The target is an archaeal protein containing the guanine nucleotide exchange domain of translation elongation factor EF1B (beta/delta subunit).

Target sequence: MPQSGSSIHLPRMPVPRSLKGGIHMGEVIVKYKVMLESDSMNRIDDVCKEIDSMDKEIGAVQFVEKKPLAFGLMFIEVTAIIQDGEEFENPLGKFEDLVKSFEGVTEIETLEMGRL

Starting nanobody, numbered sequentially along the chain: QVQLVESGGGSVQPGESLRLSCQASGRISDFVFMAWYRQAPGKQRELVARIFSNGSTTYGDSAWGRFTISRDNTRNTVYLQMTSLNVEDTAVYYCNGVKSGSDGKGEFPIYWGRGTQVTVSS

Here is the predicted structure of the unmutated complex.
């Protein structure tokens, strides 16, 4: 629920997590920087495909983009929308752990985040 | 600061169609995505449809097959075409937009309109 900022009267409810009528649901948009080992640069296109093919219940990947780093090395920038409600335990961590499980990935860092 | 203003809401009978508009005060091509959400009395707000900067779209379960999101970048306007409306579609419909920050780090700037009422009753 959006917080009251400028002119939105709802921050969106937060309704405190309502137990009547259902579980409170939230969407988080996140942009990640994903780093690979330098010896694994030949896997970067495969890693992009693995990220793009992730189970949408873990996180709906919207953009996957390779970006230059240095000396011919690249990193991956990922934008995803992740469901974060009471029934989801550590959904951001689960997304991040799955990405880190792909061969060659060494690090995932949050660049930008917002709750919808 | 961007302002989003919805219009096109009103009262209709079941089975009819309605088109909502969301006018932005700035360029909509600058958004990562724009979206329509709705909130019926006593319910939590839910996604209706989202359109991303690359033109791809996603739809909420209740809208699938009946509603279409589209945009006109030259008019800075996003639309929601709603067809086959039923009483469960009665809600306030909100326009939403998400940008990236100036250096692409920190918090996404997020904007909401004030909403437009849609009422479907026989």
């Amino acid at each position: 629920m959006p917080q009251s900022g400028s002119s939105i009267h709802l921050p969106r409810m937060p309704v405190p997590r309502s137990l009547k009528g259902g579980i409170h649901m939230g969407e988080v948009i996140v942009k990640y920087k994903v780093m690979l080992e330098s010896d694994s640069m030949n896997r970067i296109d495969d890693v992009c495909k693995e990220i793009d093919s992730m189970d949408k219940e873990i996180g709906a990947v919207q953009f996957v983009e390779k970006k230059p780093l240095a000396f011919g090395l690249m990193f991956i920038e990922v934008t995803a929308i992740i469901q974060d409600g009471e029934e989801f335990e550590n959904p951001l961590g689960k997304f991040e752990d799955l990405v880190k499980s792909f061969e060659g990935v060494t690090e995932i860092e949050t660049l930008e985040m917002g709750r919808l | 600061q961007v302002q989003l203003v919805e219009s096109g809401g009103g009262s209709v009978q079941p089975g009819e169609s309605l088109r909502l508009s969301c006018q932005a005060s700035g360029r909509i091509s600058d958004f990562v995505f724009m979206a329509w959400y709705r909130q019926a009395p006593g319910k939590q707000r839910e996604l209706v449809a989202r359109i991303f900067s690359n033109g791809s779209t996603t739809y909420g379960d209740s809208a699938w097959g009946r509603f279409t999101i589209s945009r006109d970048n030259t008019r800075n306007t996003v639309y929601l075409q709603m067809t086959s409306l039923n009483v469960e579609d009665t809600a306030v419909y909100y326009c939403n937009g998400v940008k990236s920050g100036s250096d692409g780090k920190g918090e996404f700037p997020i904007y909401w309109g004030r909403g437009t009422q849609v009422t479907v009753s026989s």

All structures and binding effects described here were predicted by computation, and none was measured.

## Mutant 1: F33→R and E107→W

In the starting nanobody, the first reference, F33→R replaced a CDR1 ring lying against target I29 and L116. E107→W changed a CDR3 residue that only grazed target E112 and M113.

Predicted affinity fell, and neither mutation was kept. In a shifted pose, R33 formed a salt bridge with target E27 and met I81, while W107 rested on target M113 and G114. These additions may not have repaid the hydrophobic packing lost at position 33.

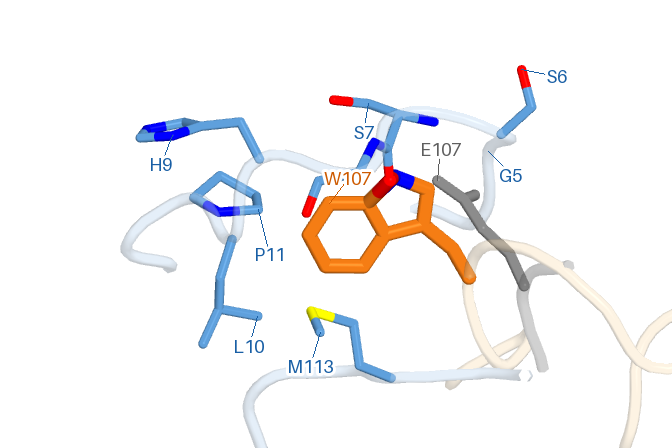
E107→W near target M113 and G5 to P11, with the old side chain gray, the new one orange and target residues blue. In every panel, a dashed line is a polar contact in that particular model; a bond that most other predictions lack is treated as absent in the text.

## Mutant 2: R50→H and I110→W

R50→H altered a CDR2 arginine that formed a salt bridge with target E27 and lay against I81. I110→W enlarged a CDR3 residue resting on target G114.

The pair gave a large predicted loss and was dropped. No reliable binding pose emerged. Histidine is short and mostly neutral, so it probably could not replace the salt bridge, although the bulky tryptophan may also have been responsible.

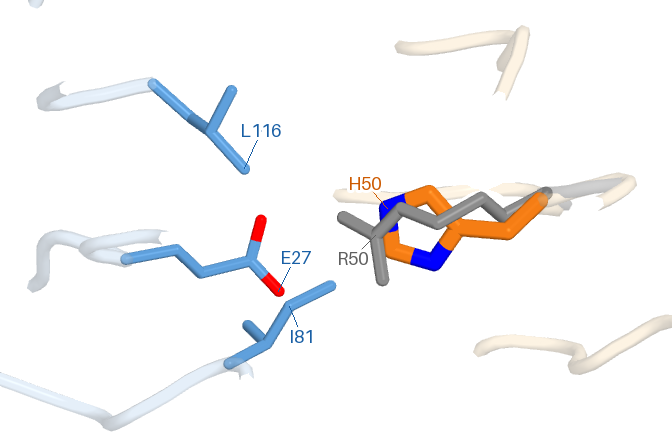
R50→H laid onto the reference pose, with target E27, I81 and L116.

## Mutant 3: P109→R and I110→W

P109→R changed a CDR3 proline with no lasting target contact, and I110→W again replaced the isoleucine beside target G114.

This mutant was predicted to bind far worse, so the reference stood. The nanobody could not be placed with confidence. Removing proline may have loosened the loop, or tryptophan may not have fitted so near the target backbone.

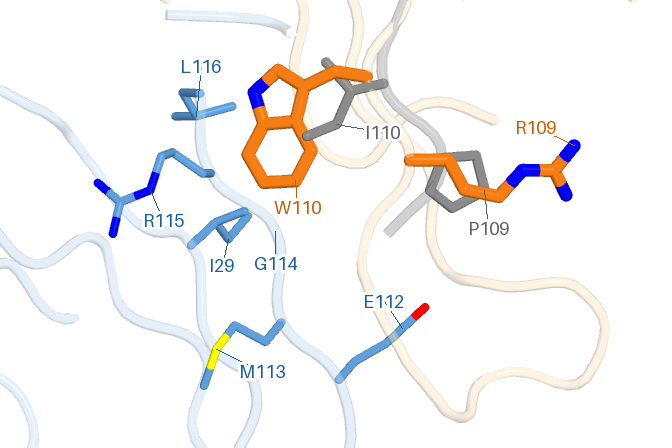
P109→R and I110→W laid onto the reference pose, with target I29 and E112 to L116.

## Mutant 4: F52→N and G101→R

F52→N removed a CDR2 ring that covered target Q62, F63 and I81. G101→R added a side chain where the CDR3 backbone hydrogen-bonded to target E112.

Predicted affinity rose, and this mutant became the reference. N52 hydrogen-bonded to the backbone of target Q62 and still touched F63, while R101 kept the existing backbone bond. The pose shifted, bringing binder V32, F33 and Y37 against target F63, I81 and E27, respectively. A smaller, polar residue at 52 may have let the surfaces settle together, though its effect was not isolated.

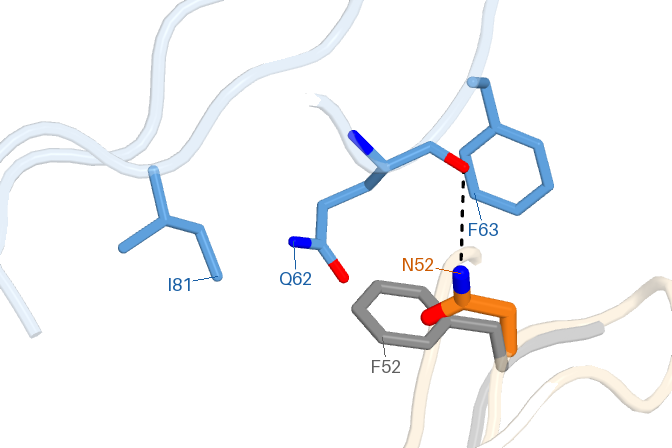
F52→N with target Q62, F63 and I81.

## Mutant 5: S100→Q and Y111→I

In CDR3, S100→Q lengthened a side chain hydrogen-bonded to target K31 and E112, and Y111→I replaced a residue without a steady target partner.

Predicted affinity decreased sharply, and both were discarded. Q100 retained both hydrogen bonds, although binder Y37 no longer packed against target E27. These contacts do not explain so large an effect.

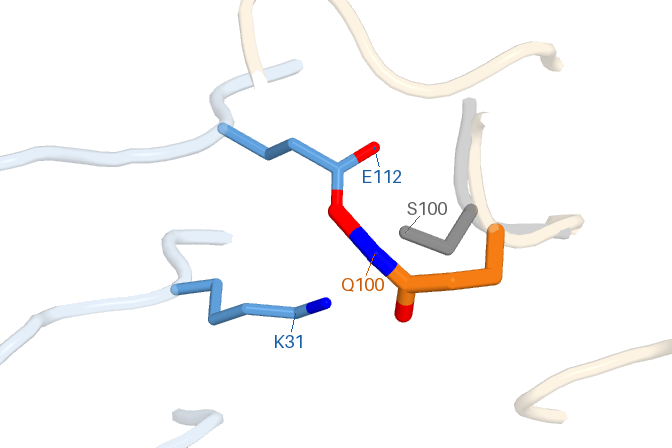
S100→Q with target K31 and E112.

## Mutant 6: F108→N and I110→W

F108→N changed a CDR3 residue nestled against target I29, V30, K31, E112 and M113, with its backbone hydrogen-bonded to that of M113. I110→W replaced a residue now touching target G114 and L116.

The mutations were predicted to diminish binding greatly and were not kept. Modelling found no dependable pose. A small amide is probably a poor substitute for a ring spanning two target strands, but W110 could also have contributed.

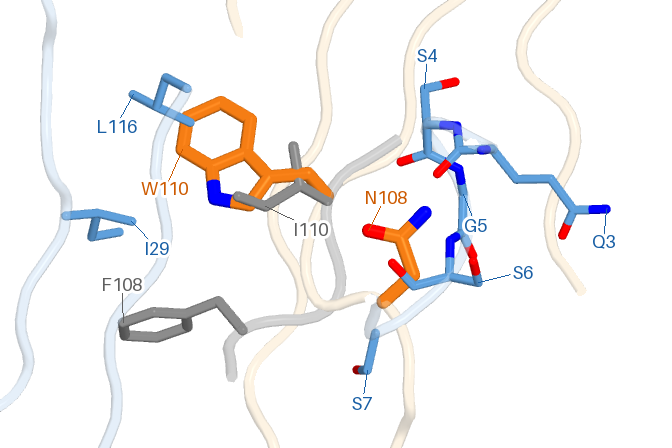
F108→N and I110→W laid onto the reference pose, with target Q3 to S7, I29 and L116.

## Mutant 7: R50→K and N52→S

R50→K preserved the positive charge of the residue contacting target E27 and I81. N52→S shortened the residue that bonded to the backbone of target Q62 and touched F63.

A large predicted loss left the reference unchanged. In the altered pose, K50 only brushed target Q62 and I81, and S52 kept just the F63 contact. Binder Y37 and N54 lost packing, although Q44 gained some against target M25. Charge alone may be insufficient at 50, since lysine lacks arginine's reach and forked end, but the hydrogen bond at 52 disappeared too.

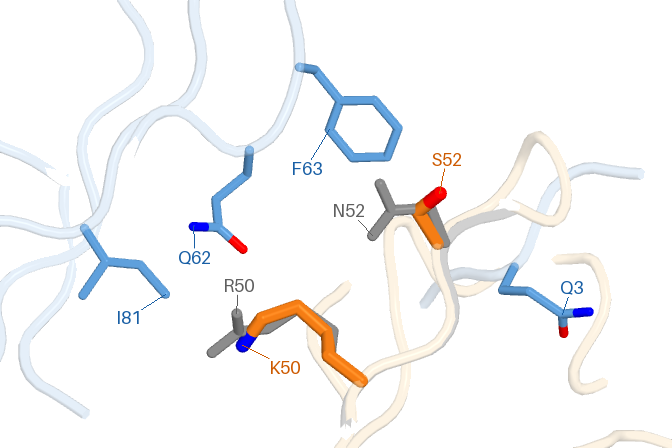
R50→K and N52→S with target Q62, F63 and I81, the reference laid onto the new pose.

## Mutant 8: S53→N and S100→F

S53→N changed a CDR2 serine that scarcely reached target F63. S100→F removed the hydroxyl beside target K31 and E112.

Predicted affinity fell steeply, and the mutant was set aside. The pose moved, with N53 against target F63 and F100 against target K31, while binder R101 and K105 also gained packing. However, the hydrogen bonds from binder positions 100 and 52 vanished, as did the packing of N54. The added contacts apparently could not replace those lost.

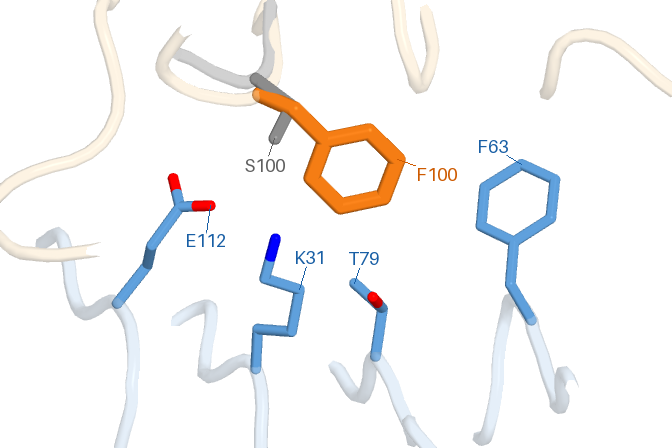
S100→F with target K31, F63, T79 and E112, the reference laid onto the new pose.

## Mutant 9: R101→Q and K105→R

R101→Q neutralized the residue whose backbone bonded to target E112. K105→R changed a CDR3 lysine in marginal contact with target L111 and E112.

Together they were predicted to boost binding, and both entered the reference. Q101 kept the backbone bond and also packed against target E112. R105 formed a salt bridge with target E109, despite lying near the positive target K33. Either the ion pair or the added packing could account for the predicted gain.

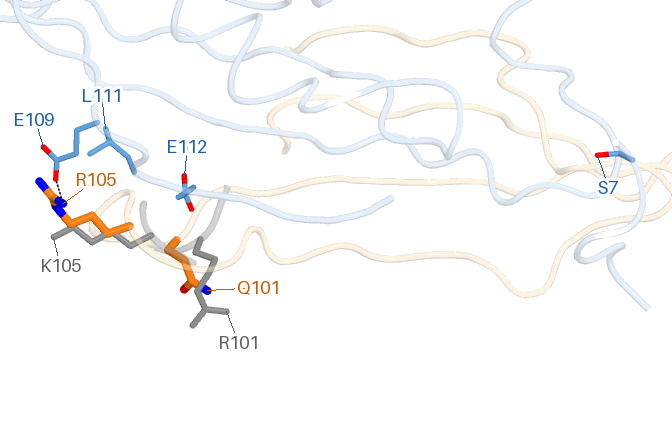
R101→Q and K105→R with target E109, L111 and E112.

## Mutant 10: R105→V and E107→Y

R105→V removed the charge near target E109 and K33. E107→Y put a ring where glutamate had skimmed target E112 and M113.

Predicted affinity was essentially unchanged, and the reference was retained. With the pose shifted, V105 made little contact, while Y107 lay against target P2 and M113. The new packing may have offset the missing salt bridge, or repulsion from target K33 may have limited that bridge's value.

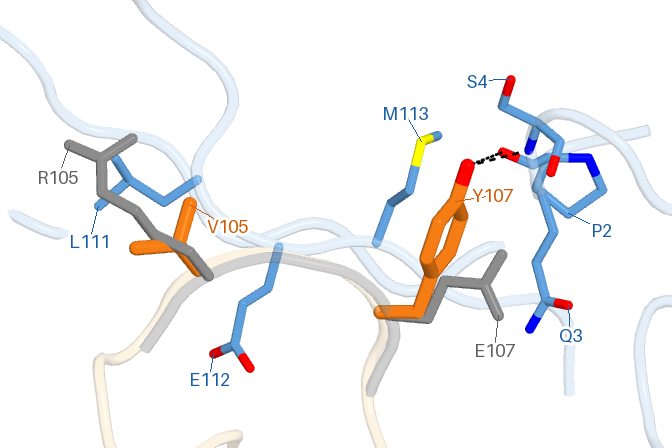
R105→V and E107→Y with target P2 and L111 to M113, the reference laid onto the new pose.

## Mutant 11: V32→L and F33→M

In CDR1, V32→L enlarged a residue touching target F63, and F33→M replaced the ring against target I29, I81 and L116.

This mutant was predicted to bind better and became the reference. L32 only grazed target F63, while M33 touched target I29 and Q62. The contacts offer no clear explanation, though flexible methionine may have fitted more easily while keeping I29 covered.

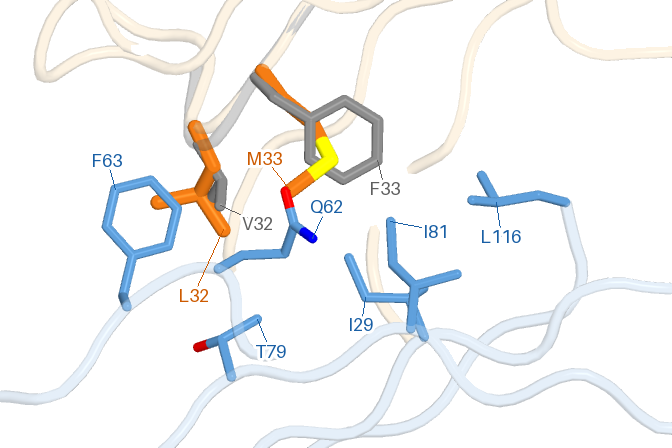
V32→L and F33→M with target I29, Q62, F63, I81 and L116.

## Mutant 12: S100→D and F108→M

S100→D placed a negative charge where serine bonded to target K31 and E112. F108→M replaced the ring spanning target I29 to K31, E112 and M113.

The result was a large predicted loss, and neither was adopted. D100 formed a salt bridge with target K31 but sat near the acidic E77 and E112. M108 kept its backbone bond yet lost target V30 and K31, and binder R105 lost its salt bridge. Repulsion and thinner packing are both plausible causes.

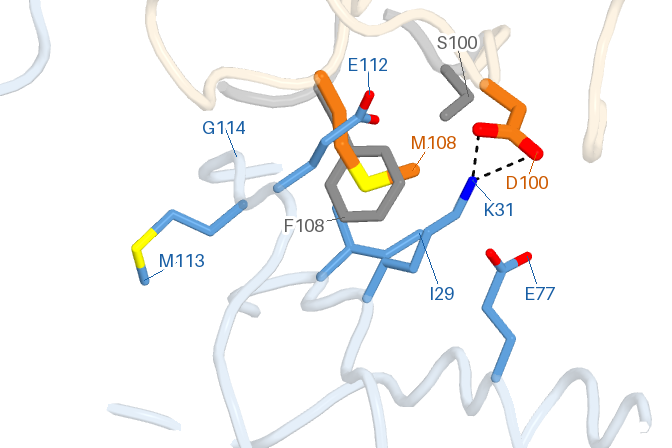
S100→D and F108→M with target I29, K31, E77, E112 and M113, the reference laid onto the new pose.

## Mutant 13: E107→M and F108→R

E107→M changed the glutamate loosely adjoining target E112 and M113. F108→R put a charge in place of the ring lying across target I29, M113 and their neighbors.

Predicted affinity decreased greatly, so the reference stayed. No trustworthy pose was found. Burying arginine on this partly nonpolar patch would probably be costly, although M107 was not tested alone.

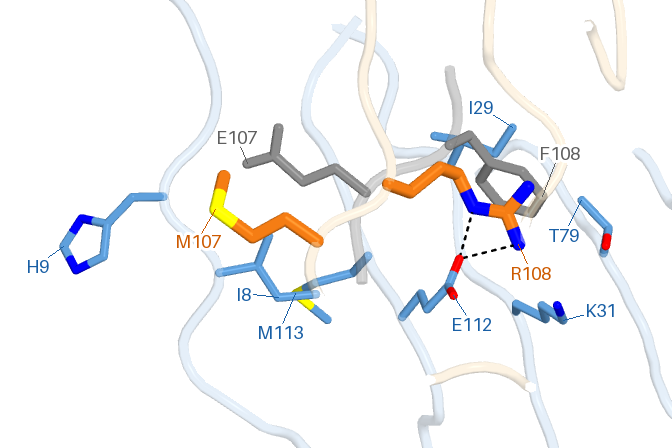
E107→M and F108→R with target I29, K31, T79, E112 and M113.

## Mutant 14: R50→L and G104→N

R50→L removed the arginine contacting target E27 and I81. G104→N added a CDR3 side chain where glycine had lightly touched target K31, L111 and E112.

The mutant was predicted to bind worse and was not carried forward. L50 hardly reached target Q62 and I81, whereas N104 hydrogen-bonded to target K31 and E77. Losing the E27 salt bridge probably outweighed these new bonds.

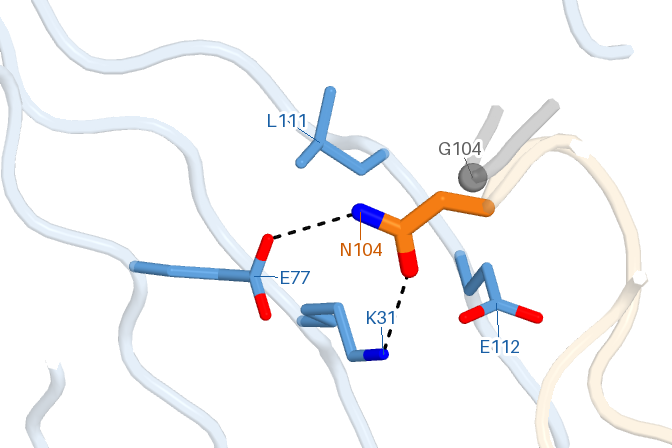
G104→N with target K31, E77, L111 and E112.

## Mutant 15: R105→K and F108→G

R105→K restored lysine at the position paired with target E109. F108→G stripped away the side chain covering target I29 to K31, E112 and M113.

Predicted affinity fell far below that of the reference, which was kept. The complex could not be modelled confidently. Earlier references had accommodated K105, so the missing ring is the likelier cause.

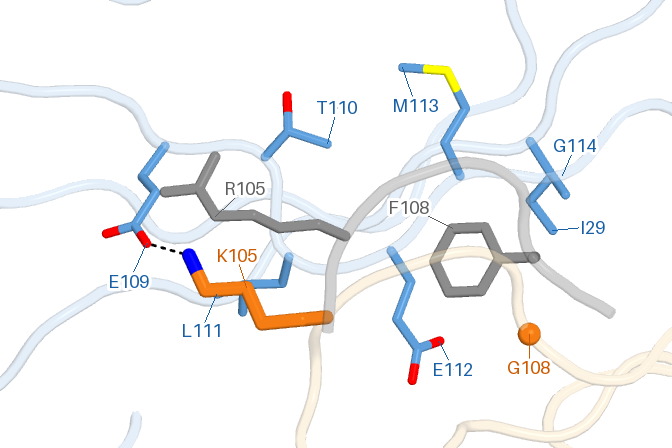
R105→K and F108→G with target I29 and E109 to G114.

## Mutant 16: S100→F and G106→P

S100→F again replaced the serine bonded to target K31 and E112. G106→P changed a CDR3 glycine whose backbone paired with those of target L111 and M113.

These mutations were predicted to diminish binding severely and were dropped. The pose shifted, F100 found no stable partner, and P106 kept only the bond to target M113. Binder Q101 lost its backbone bond and R105 its salt bridge. Proline has no amide hydrogen to donate, which probably disrupted the pairing, alongside the loss of serine's bonds.

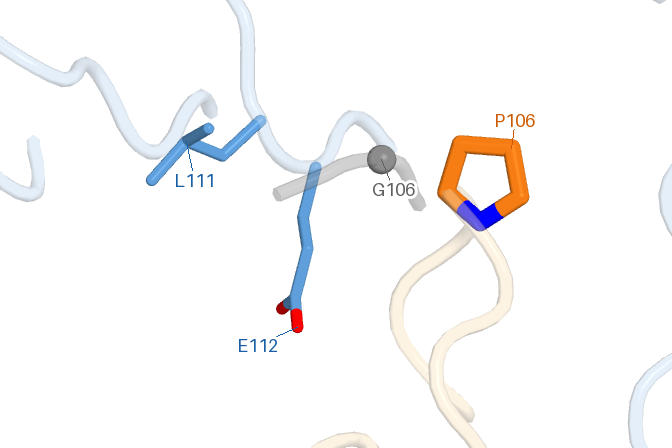
G106→P with target L111 and E112.

## Mutant 17: R50→L and F108→V

R50→L replaced the salt-bridge partner of target E27, while F108→V shrank the residue covering the patch around target I29 and M113.

A large predicted loss followed, and the reference remained. The mutant had no convincing pose. Valine is hydrophobic but probably too short to span the patch, which would compound the removal of arginine.

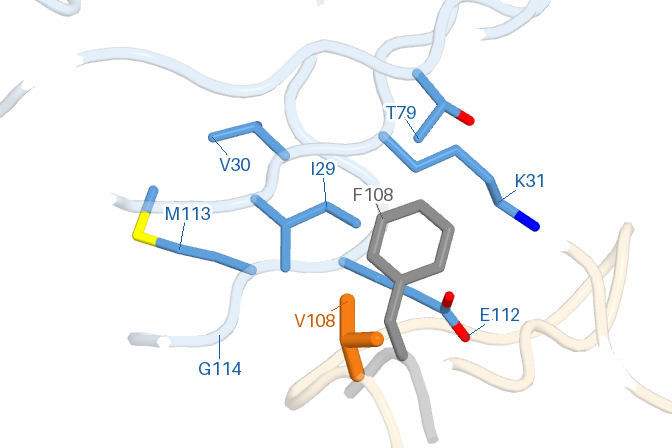
F108→V with target I29 to K31, T79 and E112 to G114.

## What the predictions favor

The best design was mutant 11, predicted to bind far better than the start. It carried V32→L, F33→M, F52→N, G101→Q (by way of arginine) and K105→R.

Final sequence: QVQLVESGGGSVQPGESLRLSCQASGRISDFLMMAWYRQAPGKQRELVARINSNGSTTYGDSAWGRFTISRDNTRNTVYLQMTSLNVEDTAVYYCNGVKSQSDGRGEFPIYWGRGTQVTVSS

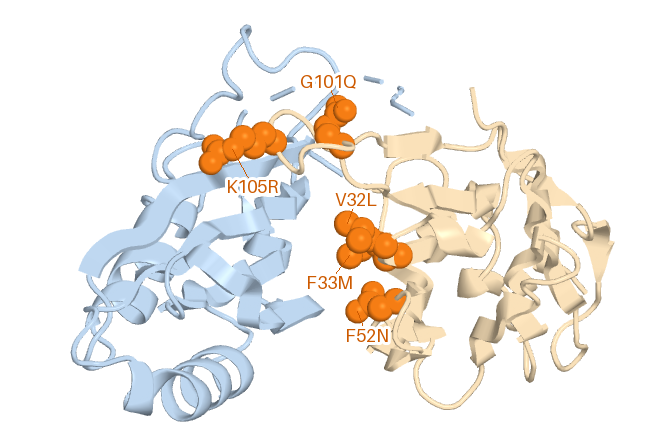
The final complex, with the target pale blue, the nanobody pale orange and side chains that differ from the start as orange spheres.

Its confidently modelled interface lay mostly on the target's strands, with framework residues Y37, Q44, R45 and W112 adding contacts among target I23, M25, E27 and L116. Because mutations came in pairs, preferences at single positions remain inferences.

In CDR3, the predictions favor backbone pairing of G106 and F108 with the target strand bearing L111 and M113, with the phenylalanine ring reaching across to target I29 through K31. They also favor a small, neutral serine at 100 for target K31 and E112, and isoleucine at 110. Glutamine at 101 with arginine at 105 is favored too, though the salt bridge from 105 appears replaceable.

Elsewhere, they favor arginine at binder position 50 for target E27, asparagine at 52 for target Q62, and a flexible hydrophobic residue at 33 over target I29, with leucine at 32. They argue against replacing R50 or F108, and against bulk or negative charge at 100, proline at 106 and tryptophan at 110.